# Antibody Fv designs against a Methylocystis CdiI immunity protein

The target is a CdiI immunity protein domain-containing protein from Methylocystis.

Target sequence: MKVPDALYEMCGWFDLELEENIPEGSDDISYAIGHLSEDEKGIVKDFLTEILTGDPSDKELEAVWFDGGARVGFADQQHYRVYLEEIWRRLKAEGSSQGE

Starting Fv, numbered sequentially along each chain: VH: QVQLQQSGPEDVKPGASVKISCKASGYSISDDFYLWNWVKQSPGKGLEWLAHIDQRGNTYYNPSLKSRATLTVDKSSSTVYLELRSLTSEDSSVYYCARSGNPADDDYGTYWGQGTTVTVSS VL: DIVMTQTPSSLPVSLGDQASISCRSSQSPARKNMIPLLEWYLQKPGQSPKLLIYKVSNRASGVPDRFSGSGSGTDFTLKISRVEAEDLGIYYCFQSSKRPSTFGAGTKLELK

Structure prediction before any mutation:
Amino acid sequence: MKVPDALYEMCGWFDLELEENIPEGSDDISYAIGHLSEDEKGIVKDFLTEILTGDPSDKELEAVWFDGGARVGFADQQHYRVYLEEIWRRLKAEGSSQGE
Amino acid sequence: QVQLQQSGPEDVKPGASVKISCKASGYSISDDFYLWNWVKQSPGKGLEWLAHIDQRGNTYYNPSLKSRATLTVDKSSSTVYLELRSLTSEDSSVYYCARSGNPADDDYGTYWGQGTTVTVSS
Amino acid sequence: DIVMTQTPSSLPVSLGDQASISCRSSQSPARKNMIPLLEWYLQKPGQSPKLLIYKVSNRASGVPDRFSGSGSGTDFTLKISRVEAEDLGIYYCFQSSKRPSTFGAGTKLELK
């Protein structure tokens, strides 16, 4: 599956070293998103909007995760959806708080 | 069937550089995510992972290479390259390329080239 | 770096024996509630390595069901229920969850 470069920039942070780098008071999702520019956040948000509103299977979302270059996987295939939906929710929320 | 064909053996002097090719057939390098790895095996020793490159050209190098290596990918020829510089006798080894599977694939497989012997002698 | 320690270094067997090879990682190659990207390879003399097991316990295509992988945390095992002559060679465990990716030192499965 072709994924945008901005997704690749974000997903590559999900590796074993991630927990060692997370600042106090933050979490893995905020840390990974925080490496993106505002333009890149918009690209990821738009991509996730298209995918997540398209009635995707859990297997399709696993493919998004790994095609994005993530280095860790979940034992439960449903967790890829949990992570991608939460990333999407946070990116949508950021756009609202920044106006327009 | 994916098959990887590497370039032939290299006999070189200390301080030289080599560039090893790894050509894929049965698969064209595309937008699909796969890691193309390089692995070293010294005579009578185990395997050492050196580096990988993806289809976009993003790389990661083992620090043991001490910045002496460069990986490149040519999508038009479906070929991955390893360049090693400033060779010493400790670089005399067999070098393998290997395409890792995508963990999301139903038919996960890792495909290996036949290996390229590099001999560094004065 | 994650160090992968294999035991034993040499495993003499008779054909038909059960065989068990251990791989211990210096730290878990997985986050909590995740599956490590842990693989097992067989390398026969003069050949490239061949994938046997991926994601701890999944057999690669064409690998006989006498091969099984298991493990969690830092302890991983490859088992062969009945060793055949084609199984002889050097076995490597390999993790790619943390860069640099690392191999174990190998276990030579050989005839007594």

All structures and binding effects described here are computed, and none has been measured.

Design 1. Heavy A104S, in CDR-H3, leaves computed binding about where it is. In the starting design, which is the first incumbent, the alanine rests on a target helix at E62, A63 and F66, and its backbone makes a hydrogen bond to target K59. Serine keeps the packing but loses that bond, and heavy D32 loses its hydrogen bond to the backbone of target M1. The site seems to have room for a hydroxyl but offers it no partner. The edit is not kept.

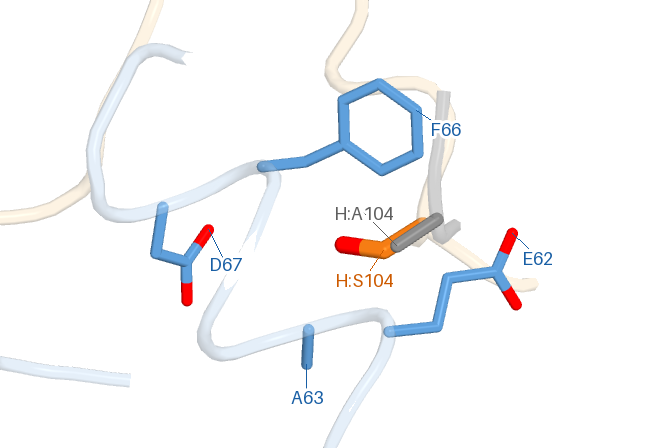
Heavy A104S is shown beside target E62, A63, F66 and D67, with the old side chain in gray, the new one in orange and target residues in blue. These views use one predicted model apiece and draw its polar contacts as dashes; the text follows the consensus of the predictions, so the two can differ.

Design 2. Heavy N102Q, also in CDR-H3, is predicted to be damaging. The asparagine forms a hydrogen bond to target D67, on the same helix. Glutamine offers the same amide on a longer, more flexible arm, which may place it poorly for that bond. This is only a guess, because the edited Fv has no reliably modelled position on the target from which to read contacts. N102 stays.

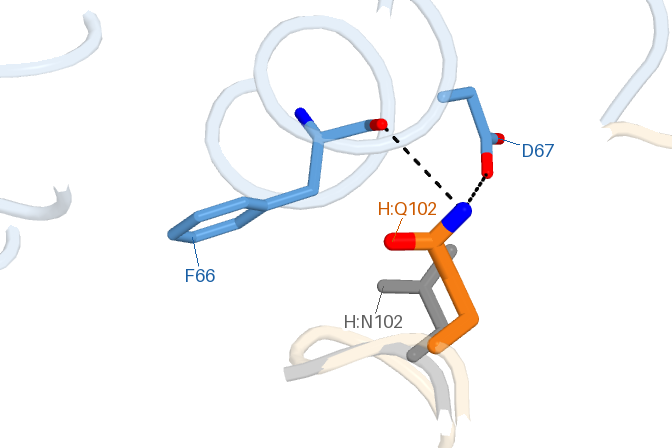
Heavy N102Q is shown with target F66 and D67.

Design 3. Heavy F33Y, in CDR-H1, is predicted to be tolerated, with no real gain or loss. Both aromatic rings lie against target Y8, D67 and G69, and the added hydroxyl finds no hydrogen bond on the target. The bond from heavy D32 to target M1 disappears again. Since it has now gone in both neutral designs, it probably contributes little. The incumbent is unchanged.

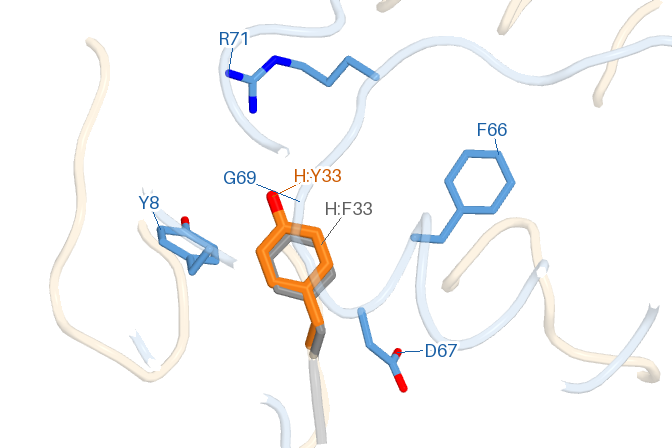
Heavy F33Y is shown among target Y8, F66, D67, G69 and R71.

Design 4. With light S96Q, in CDR-L3, computed binding goes up sharply. The serine has no consistent contact with the target, and the glutamine only grazes target R71, so the residue's own contacts do not explain the gain. The larger changes are elsewhere: light I2, in the framework, and light P29 now pack against target L16, and light A30 meets target L18. Meanwhile, light M34 leaves target G73, and light R99 gives up its salt bridge to target D15. One plausible reading is that the longer side chain reseats the light-chain loops around the target leucines, burying enough nonpolar surface to outweigh the lost charge pair. This design becomes the incumbent, and all later designs carry Q96.

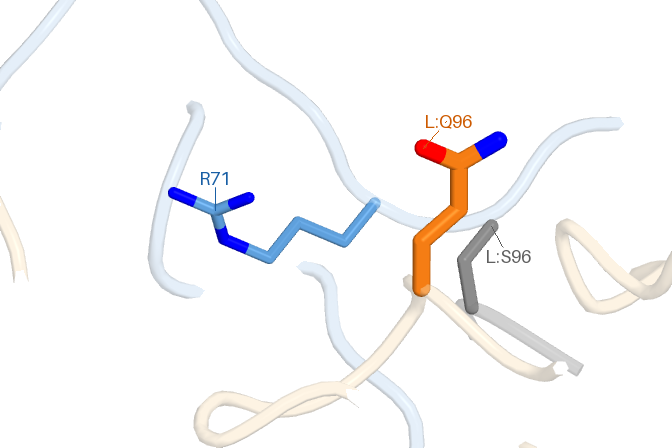
Light S96Q is shown with target R71.

Design 5. Light S97L, at the next position in CDR-L3, sends computed binding steeply down. In the incumbent, the serine touches both target L16 and R71, making a backbone-to-backbone hydrogen bond with L16 and a further hydrogen bond to the backbone of R71. Leucine keeps only the packing on L16, and light A30 comes away from target L18. A nonpolar side chain might look a good match for a target leucine, but it cannot stand in for a hydroxyl that appears to tie this loop to the target's main chain. The serine is retained.

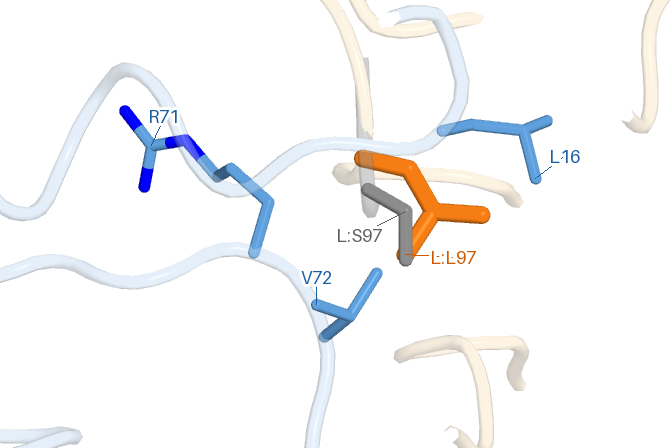
Light S97L is shown beside target L16, R71 and V72.

Design 6. For light P29V, in CDR-L1, computed binding holds roughly level. Valine packs on target L16 as proline does, although the neighbouring light A30 loses touch with target L18. The two side chains are compact, nonpolar and similar in size, which suggests that the fit against L16 matters more here than the proline ring itself. With nothing gained, the incumbent keeps P29.

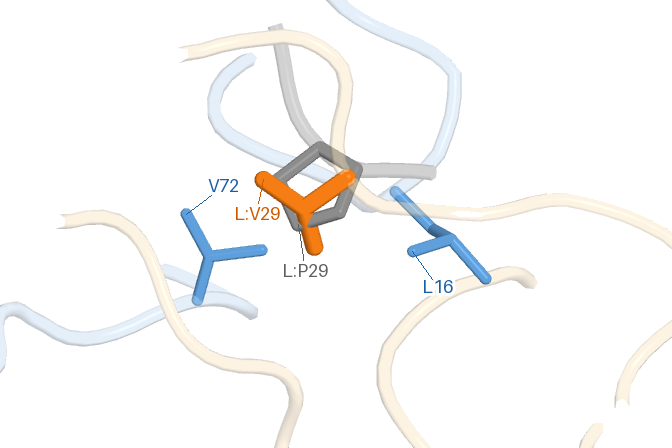
Light P29V is shown with target L16 and V72.

Design 7. Heavy D31Y, in CDR-H1, lowers computed binding. The aspartate lies against target K2, and the tyrosine covers both M1 and K2 at the target's N terminus. Across the interface, the light chain undoes the contact changes of design 4: M34 returns to target G73 and R99 to target D15, while I2, P29 and A30 lose their hold on target L16 and L18. Extra contact with a probably mobile chain end seems poor compensation for that packing, and the edit also removes a negative charge beside a lysine. It is dropped.

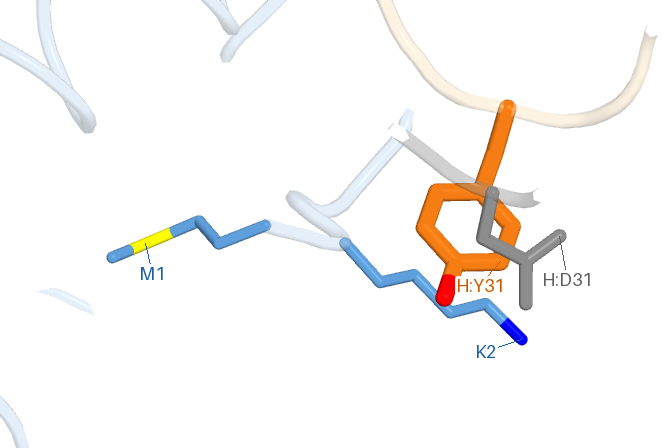
Heavy D31Y is shown with target M1 and K2.

Design 8. Heavy N58R, in CDR-H2, is predicted to be damaging. The asparagine only brushes target Y8, whereas the arginine packs on it and forms a salt bridge with target E9. Heavy D54 also gains contact with Y8, light M34 regains target G73, and light K98 pairs with target E20. Added positive charge looks sensible on such an acidic target, yet light I2, P29 and A30 again come off target L16 and L18. As in design 7, a larger heavy-chain residue may shift the Fv away from its better light-chain fit. The incumbent stands.

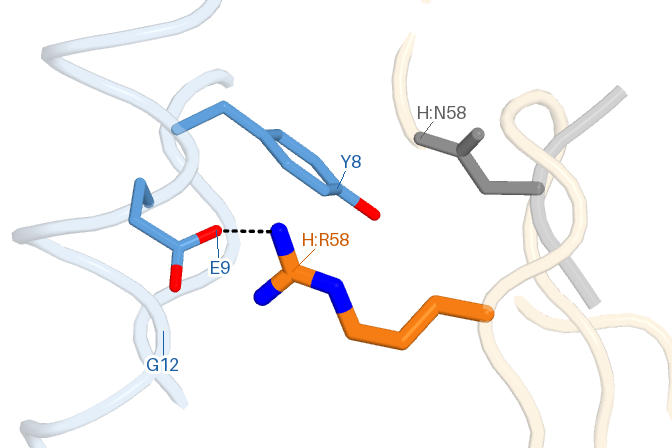
Heavy N58R is shown near target Y8, E9 and G12.

Design 9. Light S97F brings a large fall in computed binding. Unlike leucine, phenylalanine preserves the backbone hydrogen bond with target L16 as well as the packing there. It still loses the serine's packing on target R71 and the hydrogen bond to that residue's backbone, and light A30 leaves target L18. Holding L16 is apparently not enough, which points to the R71 side as the important part of what serine does. The edit is discarded.

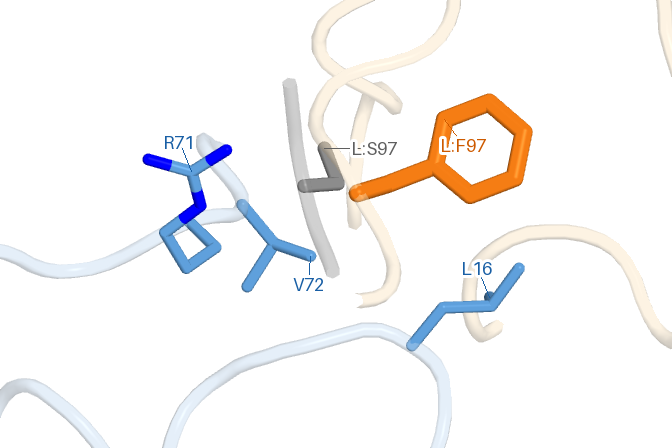
Light S97F is shown beside target L16, R71 and V72.

Design 10. Light S97Q is also predicted to be damaging, though less severely than leucine or phenylalanine. Glutamine packs on target L16 but makes neither of the serine's hydrogen bonds and has no contact with target R71. Light A30 loses target L18, and light M34 loses target Y83. A polar group alone does not replace the serine, presumably because the amide sits too far from the main chain to take the hydroxyl's place. S97 remains.

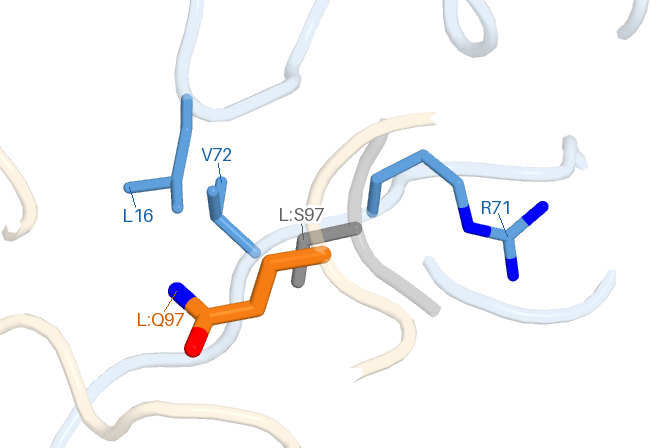
Light S97Q is shown with target L16, R71 and V72.

Design 11. With light P29I, computed binding goes down a long way. Proline sits against target L16, but isoleucine hardly reaches it despite being larger. Light I2 also loses L16, light A30 loses target L18, and light M34 loses target Y83. Valine, only one carbon smaller, is tolerated here, so the likely problem is a tight fit in which extra bulk displaces CDR-L1 and its neighbours. The incumbent keeps its proline.

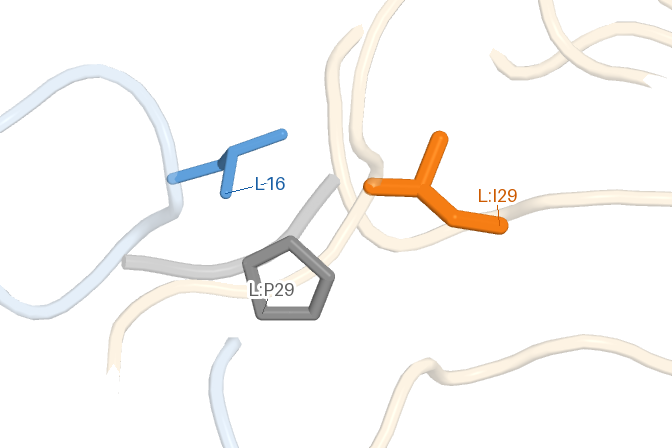
Light P29I is shown with target L16, with the old binder superimposed on the new pose.

Design 12. Light I35T, further along CDR-L1, is predicted to be severely damaging. The isoleucine makes a backbone-to-backbone hydrogen bond with target G73, in a strand, and its side chain covers G73, F74 and the adjoining A75. Threonine keeps the bond but none of the packing, and light A30 loses target L18. Both residues branch at the beta carbon, so the loss most likely comes from putting a shorter, more polar side chain on a nonpolar patch. I35 stays.

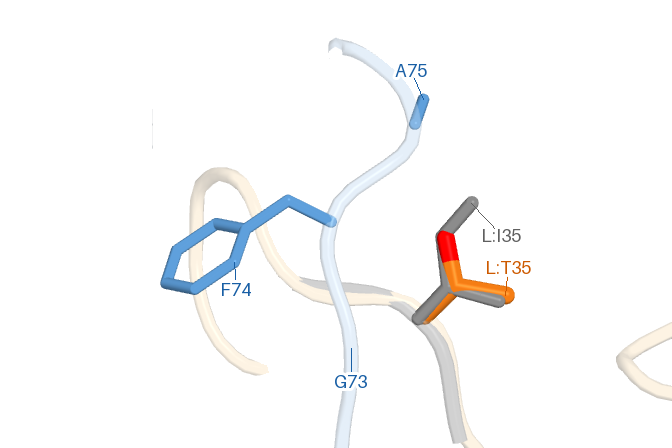
Light I35T is shown against target G73, F74 and A75.

Design 13. Heavy A104V takes computed binding down. Valine packs on target K59, E62 and A63, but lacks the alanine's backbone hydrogen bond to K59 and its contact with target F66. In CDR-H1, heavy D31 leaves target K2 and heavy F33 leaves target G69. Serine loses the same hydrogen bond without penalty, so that loss is unlikely to be the whole cause. More probably, a branched side chain is too bulky to lie this close to the helix. The edit is not adopted.

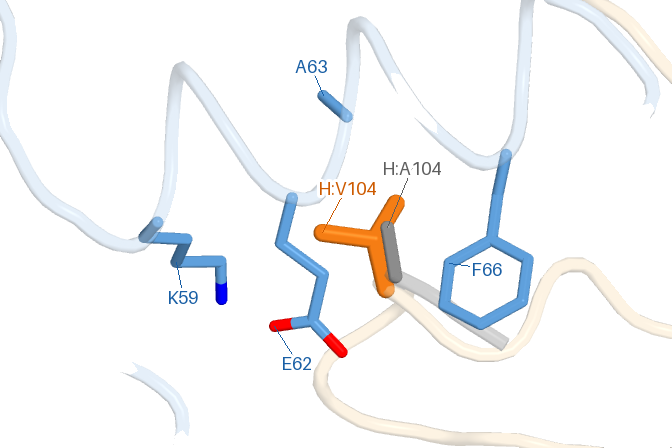
Heavy A104V is shown with target K59, E62, A63 and F66.

Design 14. For light S97A, the predicted damage is large. Alanine packs on target L16 but loses both of the serine's hydrogen bonds and its contact with target R71. Light I2, P29 and A30 come off target L16 and L18, while heavy D54 gains target Y8 and light M34 gains target G73. Because alanine is simply serine without the hydroxyl, crowding cannot explain this result. Every replacement tried here loses the hydrogen bond to the R71 backbone, which makes a precisely placed hydroxyl the likeliest requirement. The incumbent is unchanged.

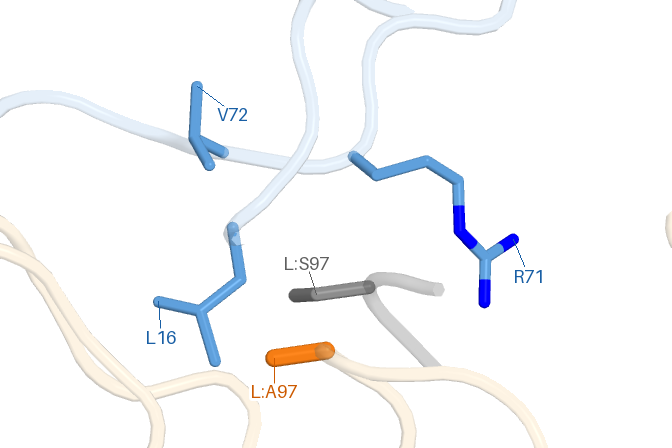
Light S97A is shown beside target L16, R71 and V72.

Design 15. Light A30P, in CDR-L1, is predicted to be advantageous. Alanine touches only target L18, while proline packs against L18, E19 and D28, all in helical parts of the target. Its ring adds contact surface and, following P29, may stiffen the loop in a shape that suits the site. The gain comes even though light R31 now lies near the like-charged target R90, heavy D31 leaves target K2, and heavy F33 leaves target Y8 and G69. This design becomes the incumbent.

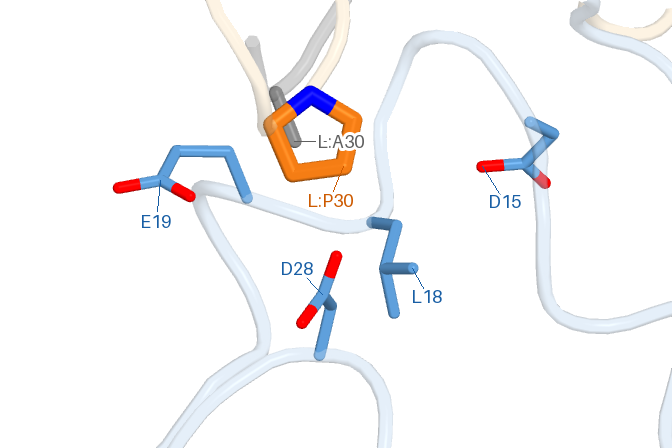
Light A30P is shown with target D15, L18, E19 and D28.

The best design overall is design 15, which carries light S96Q and light A30P on an unchanged heavy chain. Its computed binding is far above that of the starting Fv, and its interface is modelled with confidence.

Final sequence: VH: QVQLQQSGPEDVKPGASVKISCKASGYSISDDFYLWNWVKQSPGKGLEWLAHIDQRGNTYYNPSLKSRATLTVDKSSSTVYLELRSLTSEDSSVYYCARSGNPADDDYGTYWGQGTTVTVSS VL: DIVMTQTPSSLPVSLGDQASISCRSSQSPPRKNMIPLLEWYLQKPGQSPKLLIYKVSNRASGVPDRFSGSGSGTDFTLKISRVEAEDLGIYYCFQQSKRPSTFGAGTKLELK

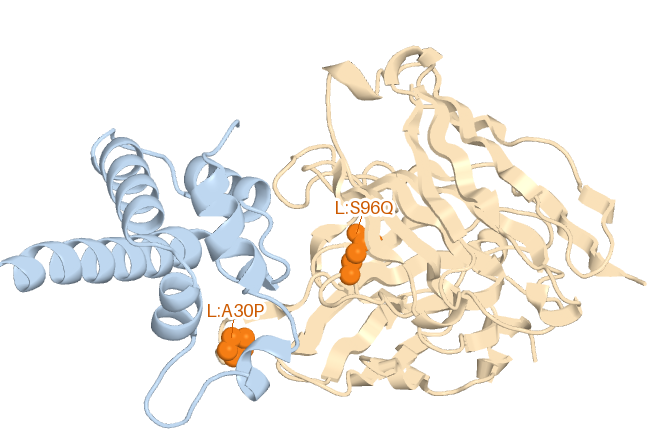
The whole final complex is shown with the target in pale blue, the binder in pale orange and the side chains that differ from the start as orange spheres.

The predictions favor a binder whose light chain fits closely around target L16 and L18 and along the stretch from R71 to A75. They favor serine at light 97, bonded to the backbones of target L16 and R71, and the nonpolar bulk of isoleucine at light 35, over target G73, F74 and A75. Light 29 suits a compact residue, proline or valine, which meets target L16 alongside light I2. Proline is preferred to alanine at light 30, and glutamine to serine at light 96, where the benefit seems indirect.

On the heavy chain, the predictions favor asparagine at 102, facing target D67, and a small residue, alanine or serine, at 104 against the target helix. Either phenylalanine or tyrosine serves at heavy 33. The final model also has salt bridges from heavy R56 to target D5, heavy D106 to target K59, light R31 to target D28, light K55 to target E62, and light K98 to target D15 and E17, although no design tests these positions directly.

The predictions argue against replacing the hydroxyl at light 97, shortening light 35 to a polar residue, lengthening heavy 102, or adding bulk with isoleucine at light 29 or valine at heavy 104. They also disfavor tyrosine at heavy 31 and arginine at heavy 58, where new contacts, even salt bridges, come with the loss of light-chain packing on target L16 and L18.